Nanobody substitutions against an Aspergillus CBM-cenC domain-containing protein

The target is a CBM-cenC domain-containing protein from Aspergillus, possibly a single domain of the full protein. The site is a patch of beta strands and adjoining loops with a mix of acidic, aromatic and small side chains.

Target sequence: MSTSGCNILSNPSFETGSLSPWFTTASDVARVTTATPAYTGTYSLDLTTAIDNSPNSFSQTLSNLNRSTTYDFSMQVKPSVSGAEFCHIAAYLGLNTTSDSIATADLEPSDQWTAVTGLFTASRSADVLTISAACTSPDNSYTWQVYFDEIVVQRSGCSD

Starting nanobody (VHH): EVQLLESGGGLVQPGGSLRLSCAASGFTVGHYGMSWVRQAPGKGPEWVSGIAAYMDKTYYADSVQGRFTISRDNSKNTLYLQMNSLRAEDTAVYYCARTLWVQVSPGGLKPKELSRGQGTLVTVSS

This is the structural model for those sequences.
């Protein structure tokens, strides 16, 4: 894939209409959708949270990272307007929640997109970016939808 | 109904240690951000320490960094604050609070309080 801009992610705004090269470890938890107006373009990613309020996630392999280099991270997030009290949103390197955290935020459901941002310093030339969500209410375990668009990983100071 | 019950406060000499507990009910402590907040006599509330929802990321005010340790035991639905090297300025009522972690800058989080308990008094005096 040719990338003339600073963003090192493939399919970062889901405008291909498919999930690839993003992947999930749990089946059937993520899909590309038009069910909500996208932040940009036509499509966004729809992540379904687990019924037991544990996080579900989606990931992309990062290749050709410059070790010891700082990368900026950002994404647009919209938790569905529903009965959830809040959704915990996280981005990290690796496939486990104990991995190096890039960004976290607790977001209340909204009809507006909210930026979630962070940074990381690469320690390896390849890694995995994982983005996760879990939504909680006092009442019961439910599944919730959290929408994502415009995910960016770029070297700090890179200019387009 | 959400309830938070703090305990473990008391009188301690400077340099001493105390462990505060916060028994939670009506919600799963591991699913929420949690904090300790203190209020010294005649002063406004001061956030002390916090822990993220769903993960073991912890946060500390500069005034307690290196001396206090926040933790939780999800099997007991309980939050803890281990306070070491106590100083007179740590004298306060300590509250356990259910917290949202709101991003205010890249890498910067601000706690938003959802609820708090009744508090437990810690007095550090010789």
């Amino acid at each position: 894939m040719s990338t003339s801009g600073c963003n090192i992610l493939s399919n970062p705004s889901f405008e291909t209409g498919s999930l690839s090269p993003w992947f999930t470890t749990a089946s059937d938890v993520a899909r590309v959708t038009t069910a909500t107006p996208a932040y940009t373009g036509t499509y966004s990613l729809d992540l379904t949270t687990a019924i037991d309020n544990s996080p579900n996630s989606f990931s992309q392999t990062l290749s050709n990272l410059n070790r010891s280099t700082t990368y900026d991270f950002s994404m647009q997030v919209k938790p569905s307007v529903s009965g959830a009290e809040f959704c915990h949103i996280a981005a990290y390197l690796g496939l486990n929640t104990t991995s190096d955290s890039i960004a976290t935020a607790d977001l209340e459901p909204s009809d507006q997109w909210t930026a979630v941002t962070g940074l990381f310093t690469a320690s390896r030339s390849a890694d995995v970016l994982t983005i996760s969500a879990a939504c909680t209410s006092p009442d019961n375990s439910y599944t919730w939808q959290v929408y994502f668009d415009e995910i960016v990983v770029q070297r700090s100071g890179c200019s387009d | 109904e959400v309830q938070l019950l703090e305990s473990g406060g008391g009188l301690v000499q400077p340099g001493g240690s105390l462990r505060l507990s916060c028994a939670a009910s009506g919600f799963t402590v591991g699913h929420y951000g949690m904090s300790w907040v203190r209020q010294a006599p005649g002063k406004g509330p001061e956030w002390v320490s916090g822990i993220a929802a769903y993960m073991d990321k912890t946060y500390y005010a500069d005034s307690v960094q290196g001396r206090f340790t926040i933790s939780r035991d999800n099997s007991k639905n309980t939050l803890y604050l281990q306070m070491n090297s106590l100083r007179a300025e740590d004298t306060a009522v300590y509250y356990c609070a259910r917290t949202l972690w709101v991003q205010v800058s890249p890498g910067g989080l601000k706690p938003k309080e959802l609820s708090r308990g009744q508090g437990t008094l810690v007095t550090v005096s010789s």

Numbering is sequential along each chain, with no antibody scheme applied. All structures, and all verdicts on whether binding improves, worsens or stays level, are computed rather than measured.

At the start, the binder's CDR1 and CDR2 loops sit around target N53, E85, F86, H88 and T136, while CDR3 reaches target D106, E108 and T117. Each round makes one substitution in the best binder so far, which I call the reference.

1. With Y54I in CDR2, binding drops sharply, per the model. The tyrosine rests against target N53, P55, H88 and A134, and hydrogen bonds to target T136 and the N53 backbone. The isoleucine variant has no reliable pose. A short aliphatic side chain probably cannot replace either the broad ring or its hydroxyl, and Y54 stays.

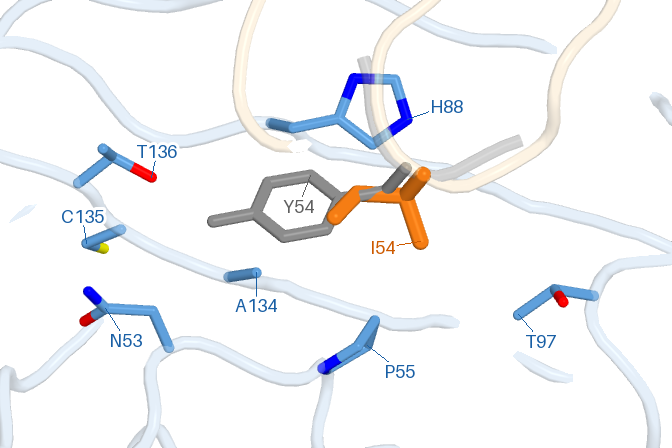
Y54I laid onto the earlier design's pose, with the old side chain in gray, the new one in orange, and target residues including N53, H88 and T136 in blue. These views use one predicted model apiece and draw its polar contacts as dashes; a bond that most other predictions lack is treated as absent in the text.

2. The modeled complex suggests that W101F in CDR3 tightens binding. Both residues hydrogen bond to target D106 through their own backbone, so the contacts do not explain the gain. The smaller ring may suit the loop's conformation better. W101F is carried forward into the reference.

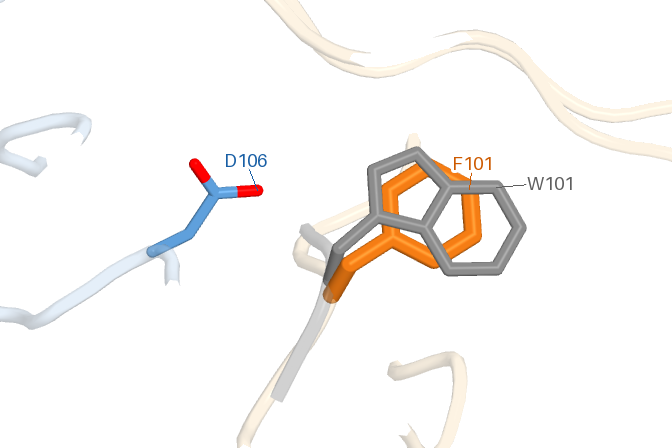
W101F beside target D106.

3. When L100T is modeled, the complex is strongly destabilized. This CDR3 leucine lies against target F86, D106 and E108, whereas the threonine variant cannot be placed with confidence. Threonine is shorter and more polar, and likely makes a poor partner for the target's phenyl ring. Leucine is kept.

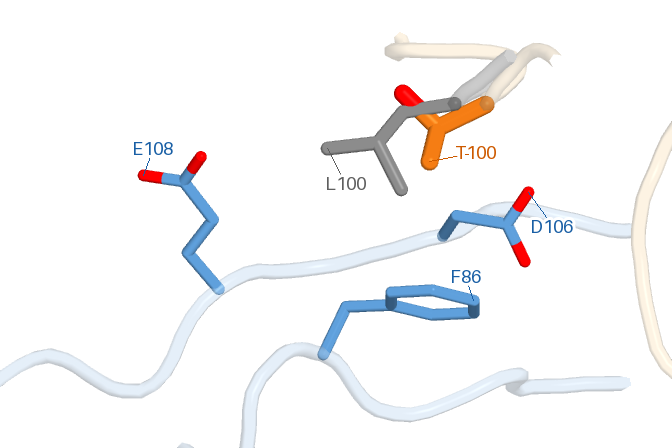
L100T with target F86, D106 and E108.

4. Q103E in CDR3 puts predicted binding far above the reference. Glutamine touches target V116 and hydrogen bonds to target T117. Glutamate instead settles against target T104, pairing backbone to backbone while its side chain hydrogen bonds to that threonine's backbone and hydroxyl. Binder K57 also gains a hydrogen bond to target S101, and binder V102 now meets target A105. A carboxylate is a strong hydrogen bond acceptor, which plausibly helps fasten CDR3 along this strand. The reference now carries W101F and Q103E.

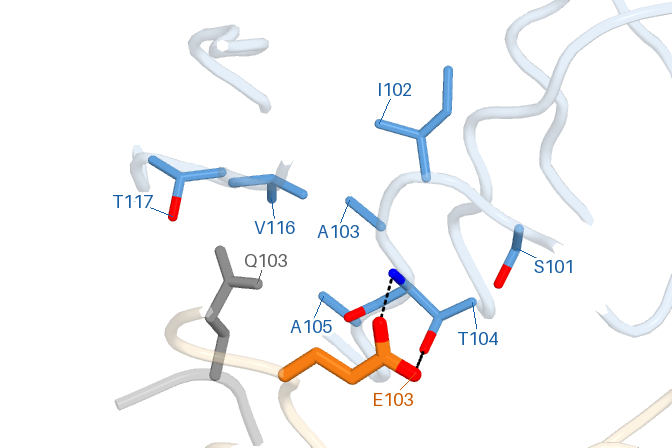
Q103E with target residues including S101, T104, V116 and T117.

5. The substitution modeled here is E103R, and it appears to impair binding severely. Glutamate's hydrogen bonds to target T104 give way to an uncertain pose. Arginine might look attractive against an acidic target, but its side chain is a bulky donor where the local groups seem to call for an acceptor. E103 stays.

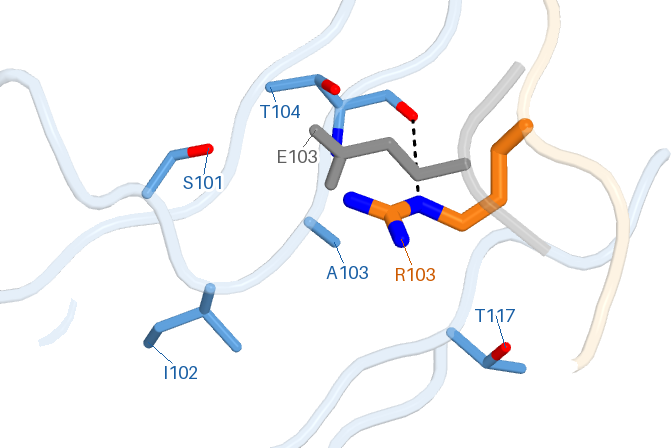
E103R near target S101 through T104, and T117.

6. With K112A, predicted binding goes down a long way. The CDR3 lysine forms a salt bridge with target E108, while alanine makes no lasting contact with the target. Loss of that charge pair is the simplest explanation, and the reference keeps its lysine.

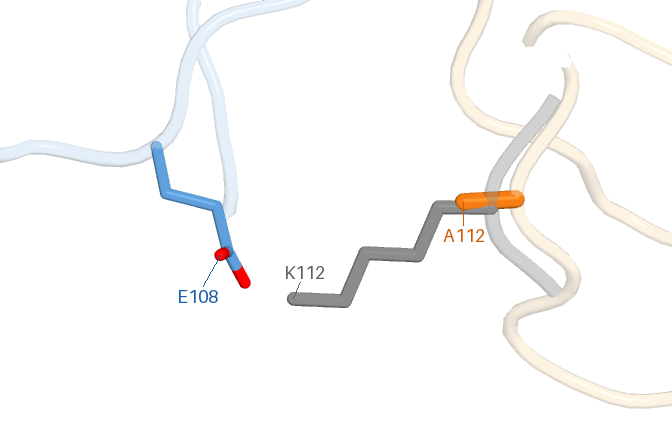
K112A beside target E108.

7. With V102F in CDR3, binding holds about steady, per the model. Valine touches target A105, and phenylalanine extends that contact to target L107 and T114. The position evidently has room for a larger hydrophobic group, but the extra packing brings no clear benefit. The reference retains valine.

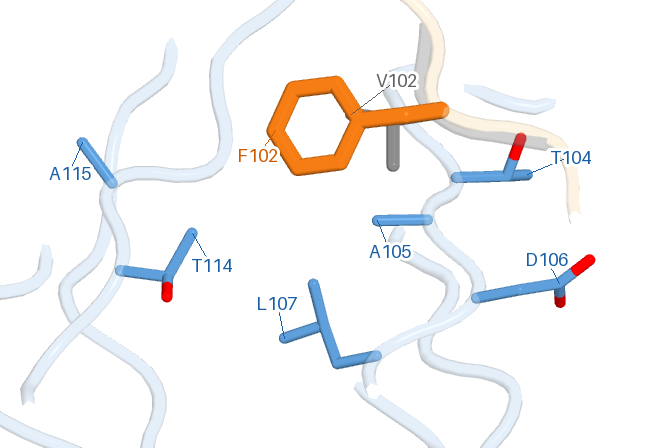
V102F with target residues including A105, L107 and T114.

8. The modeled complex suggests that K57T in CDR2 greatly loosens binding. Lysine hydrogen bonds to S101 in a target loop, and no trustworthy pose emerges with threonine. Threonine can form hydrogen bonds too, but it probably lacks the reach needed here. The substitution is dropped.

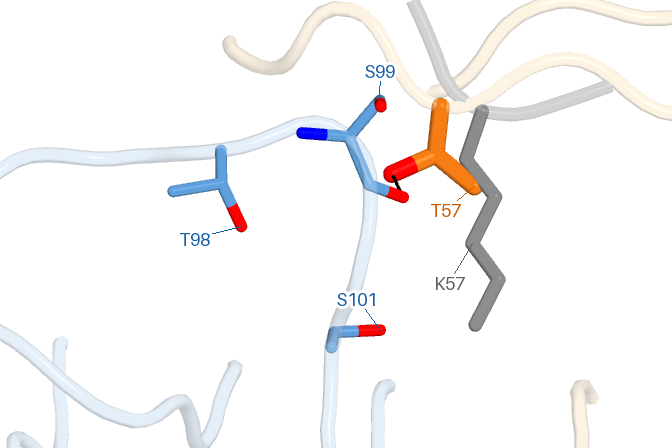
K57T near target T98, S99 and S101.

9. When E103I is modeled, the complex is heavily destabilized. Isoleucine trades the hydrogen bonds with target T104 for packing against target A105 and V116, and the pose shifts. Binder Y54 picks up contacts with target P55 and the N53 backbone, and binder M55 meets target S101. Meanwhile, binder H31 loses target N53 and T136, and binder Y32 stops packing against target E85. The new contacts apparently cannot make up for the lost polar anchor and the disturbed CDR1, so glutamate remains.

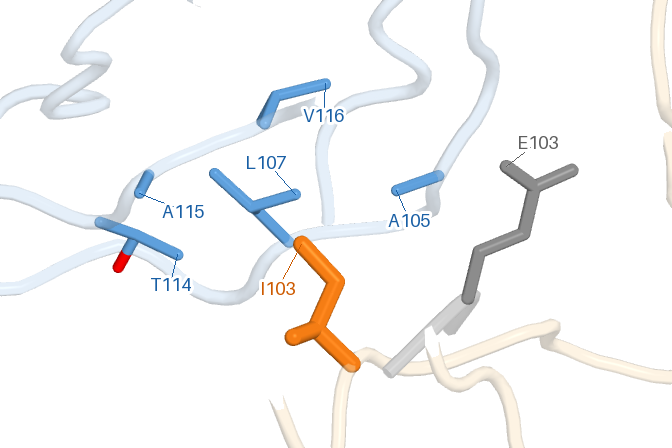
E103I with the old binder laid onto the new pose, near target residues including A105 and V116.

10. P106S in CDR3 puts predicted binding far below the reference. Although this proline touches target T117 in the starting design, it has no stable target contact in the reference, and serine has none either. The contacts leave the result unexplained, though proline's rigid backbone may help hold the loop in shape. Proline is retained.

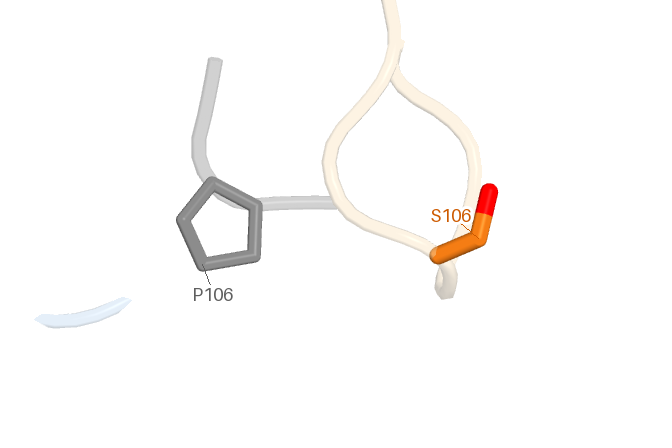
P106S with the old binder laid onto the new pose and no target residue close enough to draw.

11. This round models Y59R in CDR2, which appears to impair binding badly. The tyrosine hydrogen bonds to target T104, the residue that binder E103 also engages. The arginine variant has no dependable placement, perhaps because a flexible, charged chain cannot mimic a hydroxyl held on a rigid ring. Y59 stays.

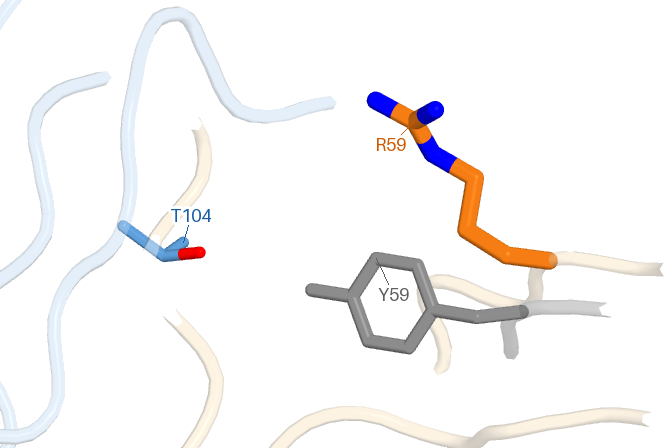
Y59R beside target T104.

12. With F101Y, binding is expected to go down. The backbone hydrogen bonds to target D106 persist. Elsewhere, binder Y54 gains contacts with target P55 and the N53 backbone, but binder Y59 loses its hydrogen bond to target T104. The added hydroxyl may act indirectly, by changing how the loops sit. Phenylalanine is kept.

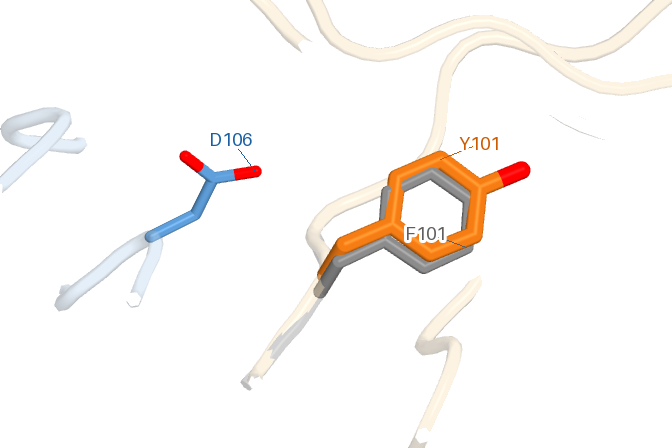
F101Y with target D106.

13. With E103P, binding drops steeply, per the model. Glutamate holds target T104 through both backbone and side chain, while the proline variant cannot be positioned reliably. Proline has neither a backbone NH nor a carboxylate, so it probably undermines both kinds of interaction. The reference is unchanged.

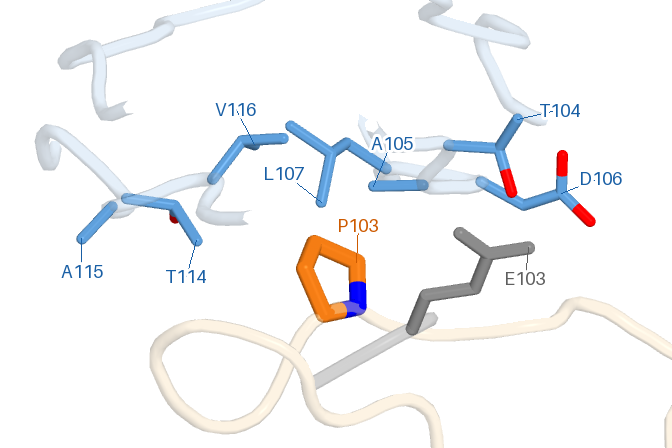
E103P laid onto the earlier design's pose, near target residues including T104, A105 and V116.

14. The modeled complex suggests that F101H loosens binding a great deal. Histidine preserves the backbone hydrogen bonds to target D106, but binder E103 loses its bond to the target T104 side chain. Every ring tried at this position keeps the backbone pairing, so phenylalanine's advantage may come from how a compact, nonpolar ring supports the loop. F101 stays.

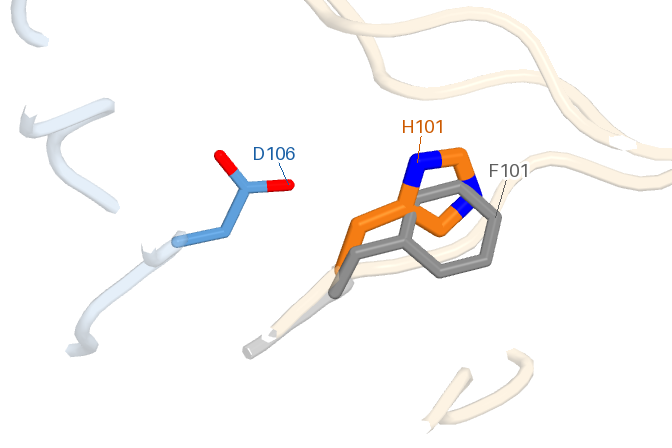
F101H next to target D106.

15. When Y32N in CDR1 is modeled, the complex is greatly destabilized. Tyrosine hydrogen bonds to target E85 and lies against target E85, F86 and T136, of which asparagine keeps only F86. Binder H31 and Y54 also lose their hydrogen bonds to target T136, and binder A53 comes away from target F86. The tyrosine seems to brace its neighbors as well as make its own contacts, and it is retained.

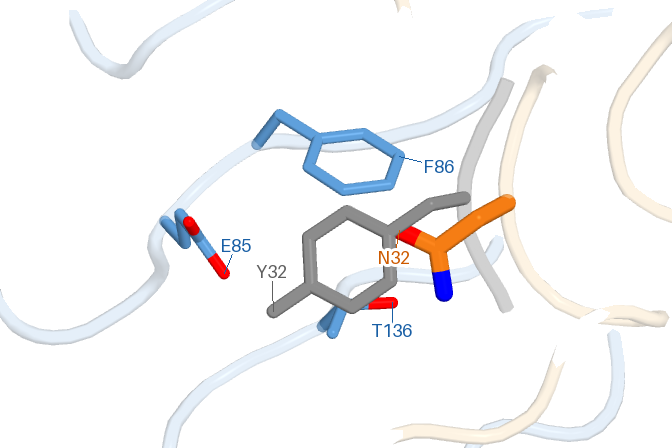
Y32N with target E85, F86 and T136.

16. L100A leaves predicted binding far below the reference. Leucine's packing against target F86, D106 and E108 gives way to a pose too uncertain to interpret. Since nonpolar alanine suffers as threonine does, lost size and reach are the likely common cause. L100 stays.

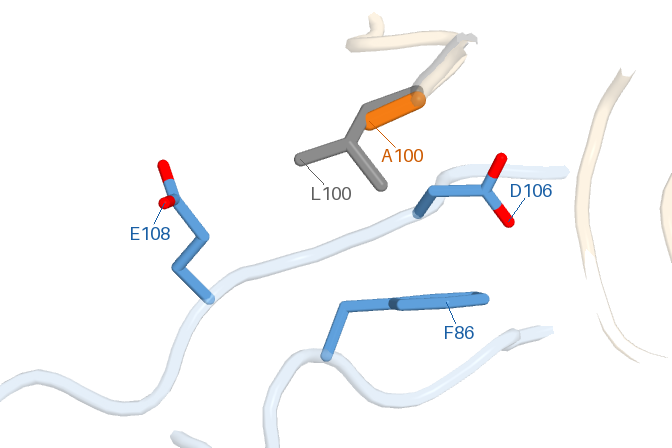
L100A laid onto the earlier design's pose, with target F86, D106 and E108.

17. Modeled here is T99V in CDR3, and it appears to impair binding severely. Threonine only grazes target D106, yet the valine variant has no convincing pose. So light a contact does not account for the result. The side chains are similar in shape, which suggests the hydroxyl may have a structural role within the binder. Threonine is kept.

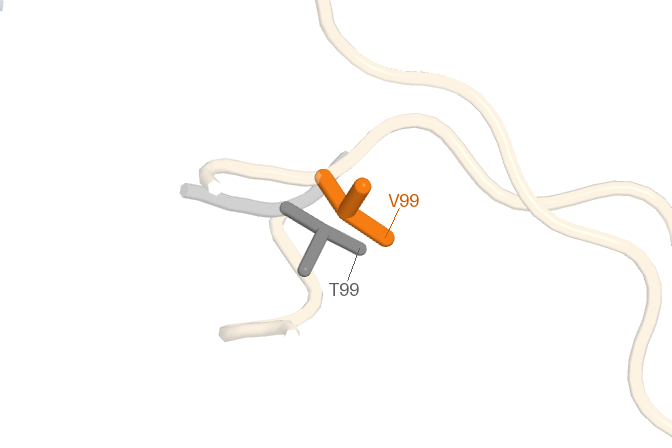
T99V, with no target residue near enough to draw.

The best design overall carries W101F and Q103E, and it is predicted to bind far better than the starting nanobody, with a confidently modeled interface.

Final sequence: EVQLLESGGGLVQPGGSLRLSCAASGFTVGHYGMSWVRQAPGKGPEWVSGIAAYMDKTYYADSVQGRFTISRDNSKNTLYLQMNSLRAEDTAVYYCARTLFVEVSPGGLKPKELSRGQGTLVTVSS

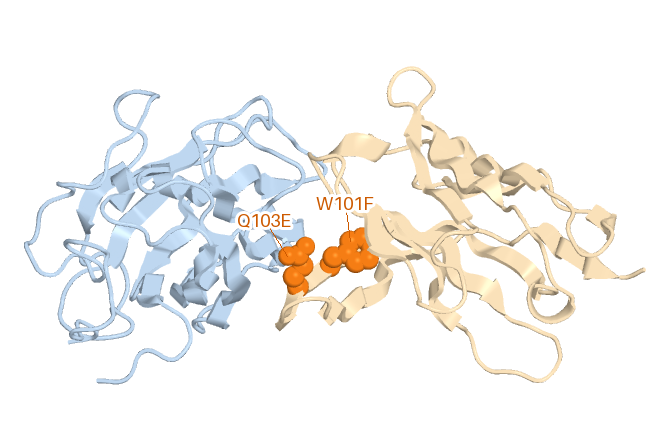
The whole final complex, with the target in pale blue, the binder in pale orange, and the side chains changed by W101F and Q103E as orange spheres.

The predictions favor a binder whose CDR3 backbone pairs with the target strand at T104 and D106. On the binder, that works best with glutamate at 103 to accept hydrogen bonds from target T104, and phenylalanine at 101 in preference to a larger or more polar ring. They also favor a leucine-sized hydrophobe at binder 100 against target F86, and a positive charge at binder 112 facing target E108. Binder 102 accepts valine or phenylalanine about equally.

In the other loops, the predictions favor tyrosines at binder 32, 54 and 59, which respectively meet target E85 and F86, target H88 and T136, and target T104. A long donor such as lysine at binder 57 reaches target S101. They argue against shortening these contact side chains, putting arginine at binder 59, or putting arginine, isoleucine or proline at binder 103. Binder T99 and P106 are also best left alone, since the replacements tried are predicted to be costly even though these residues have little or no contact with the target.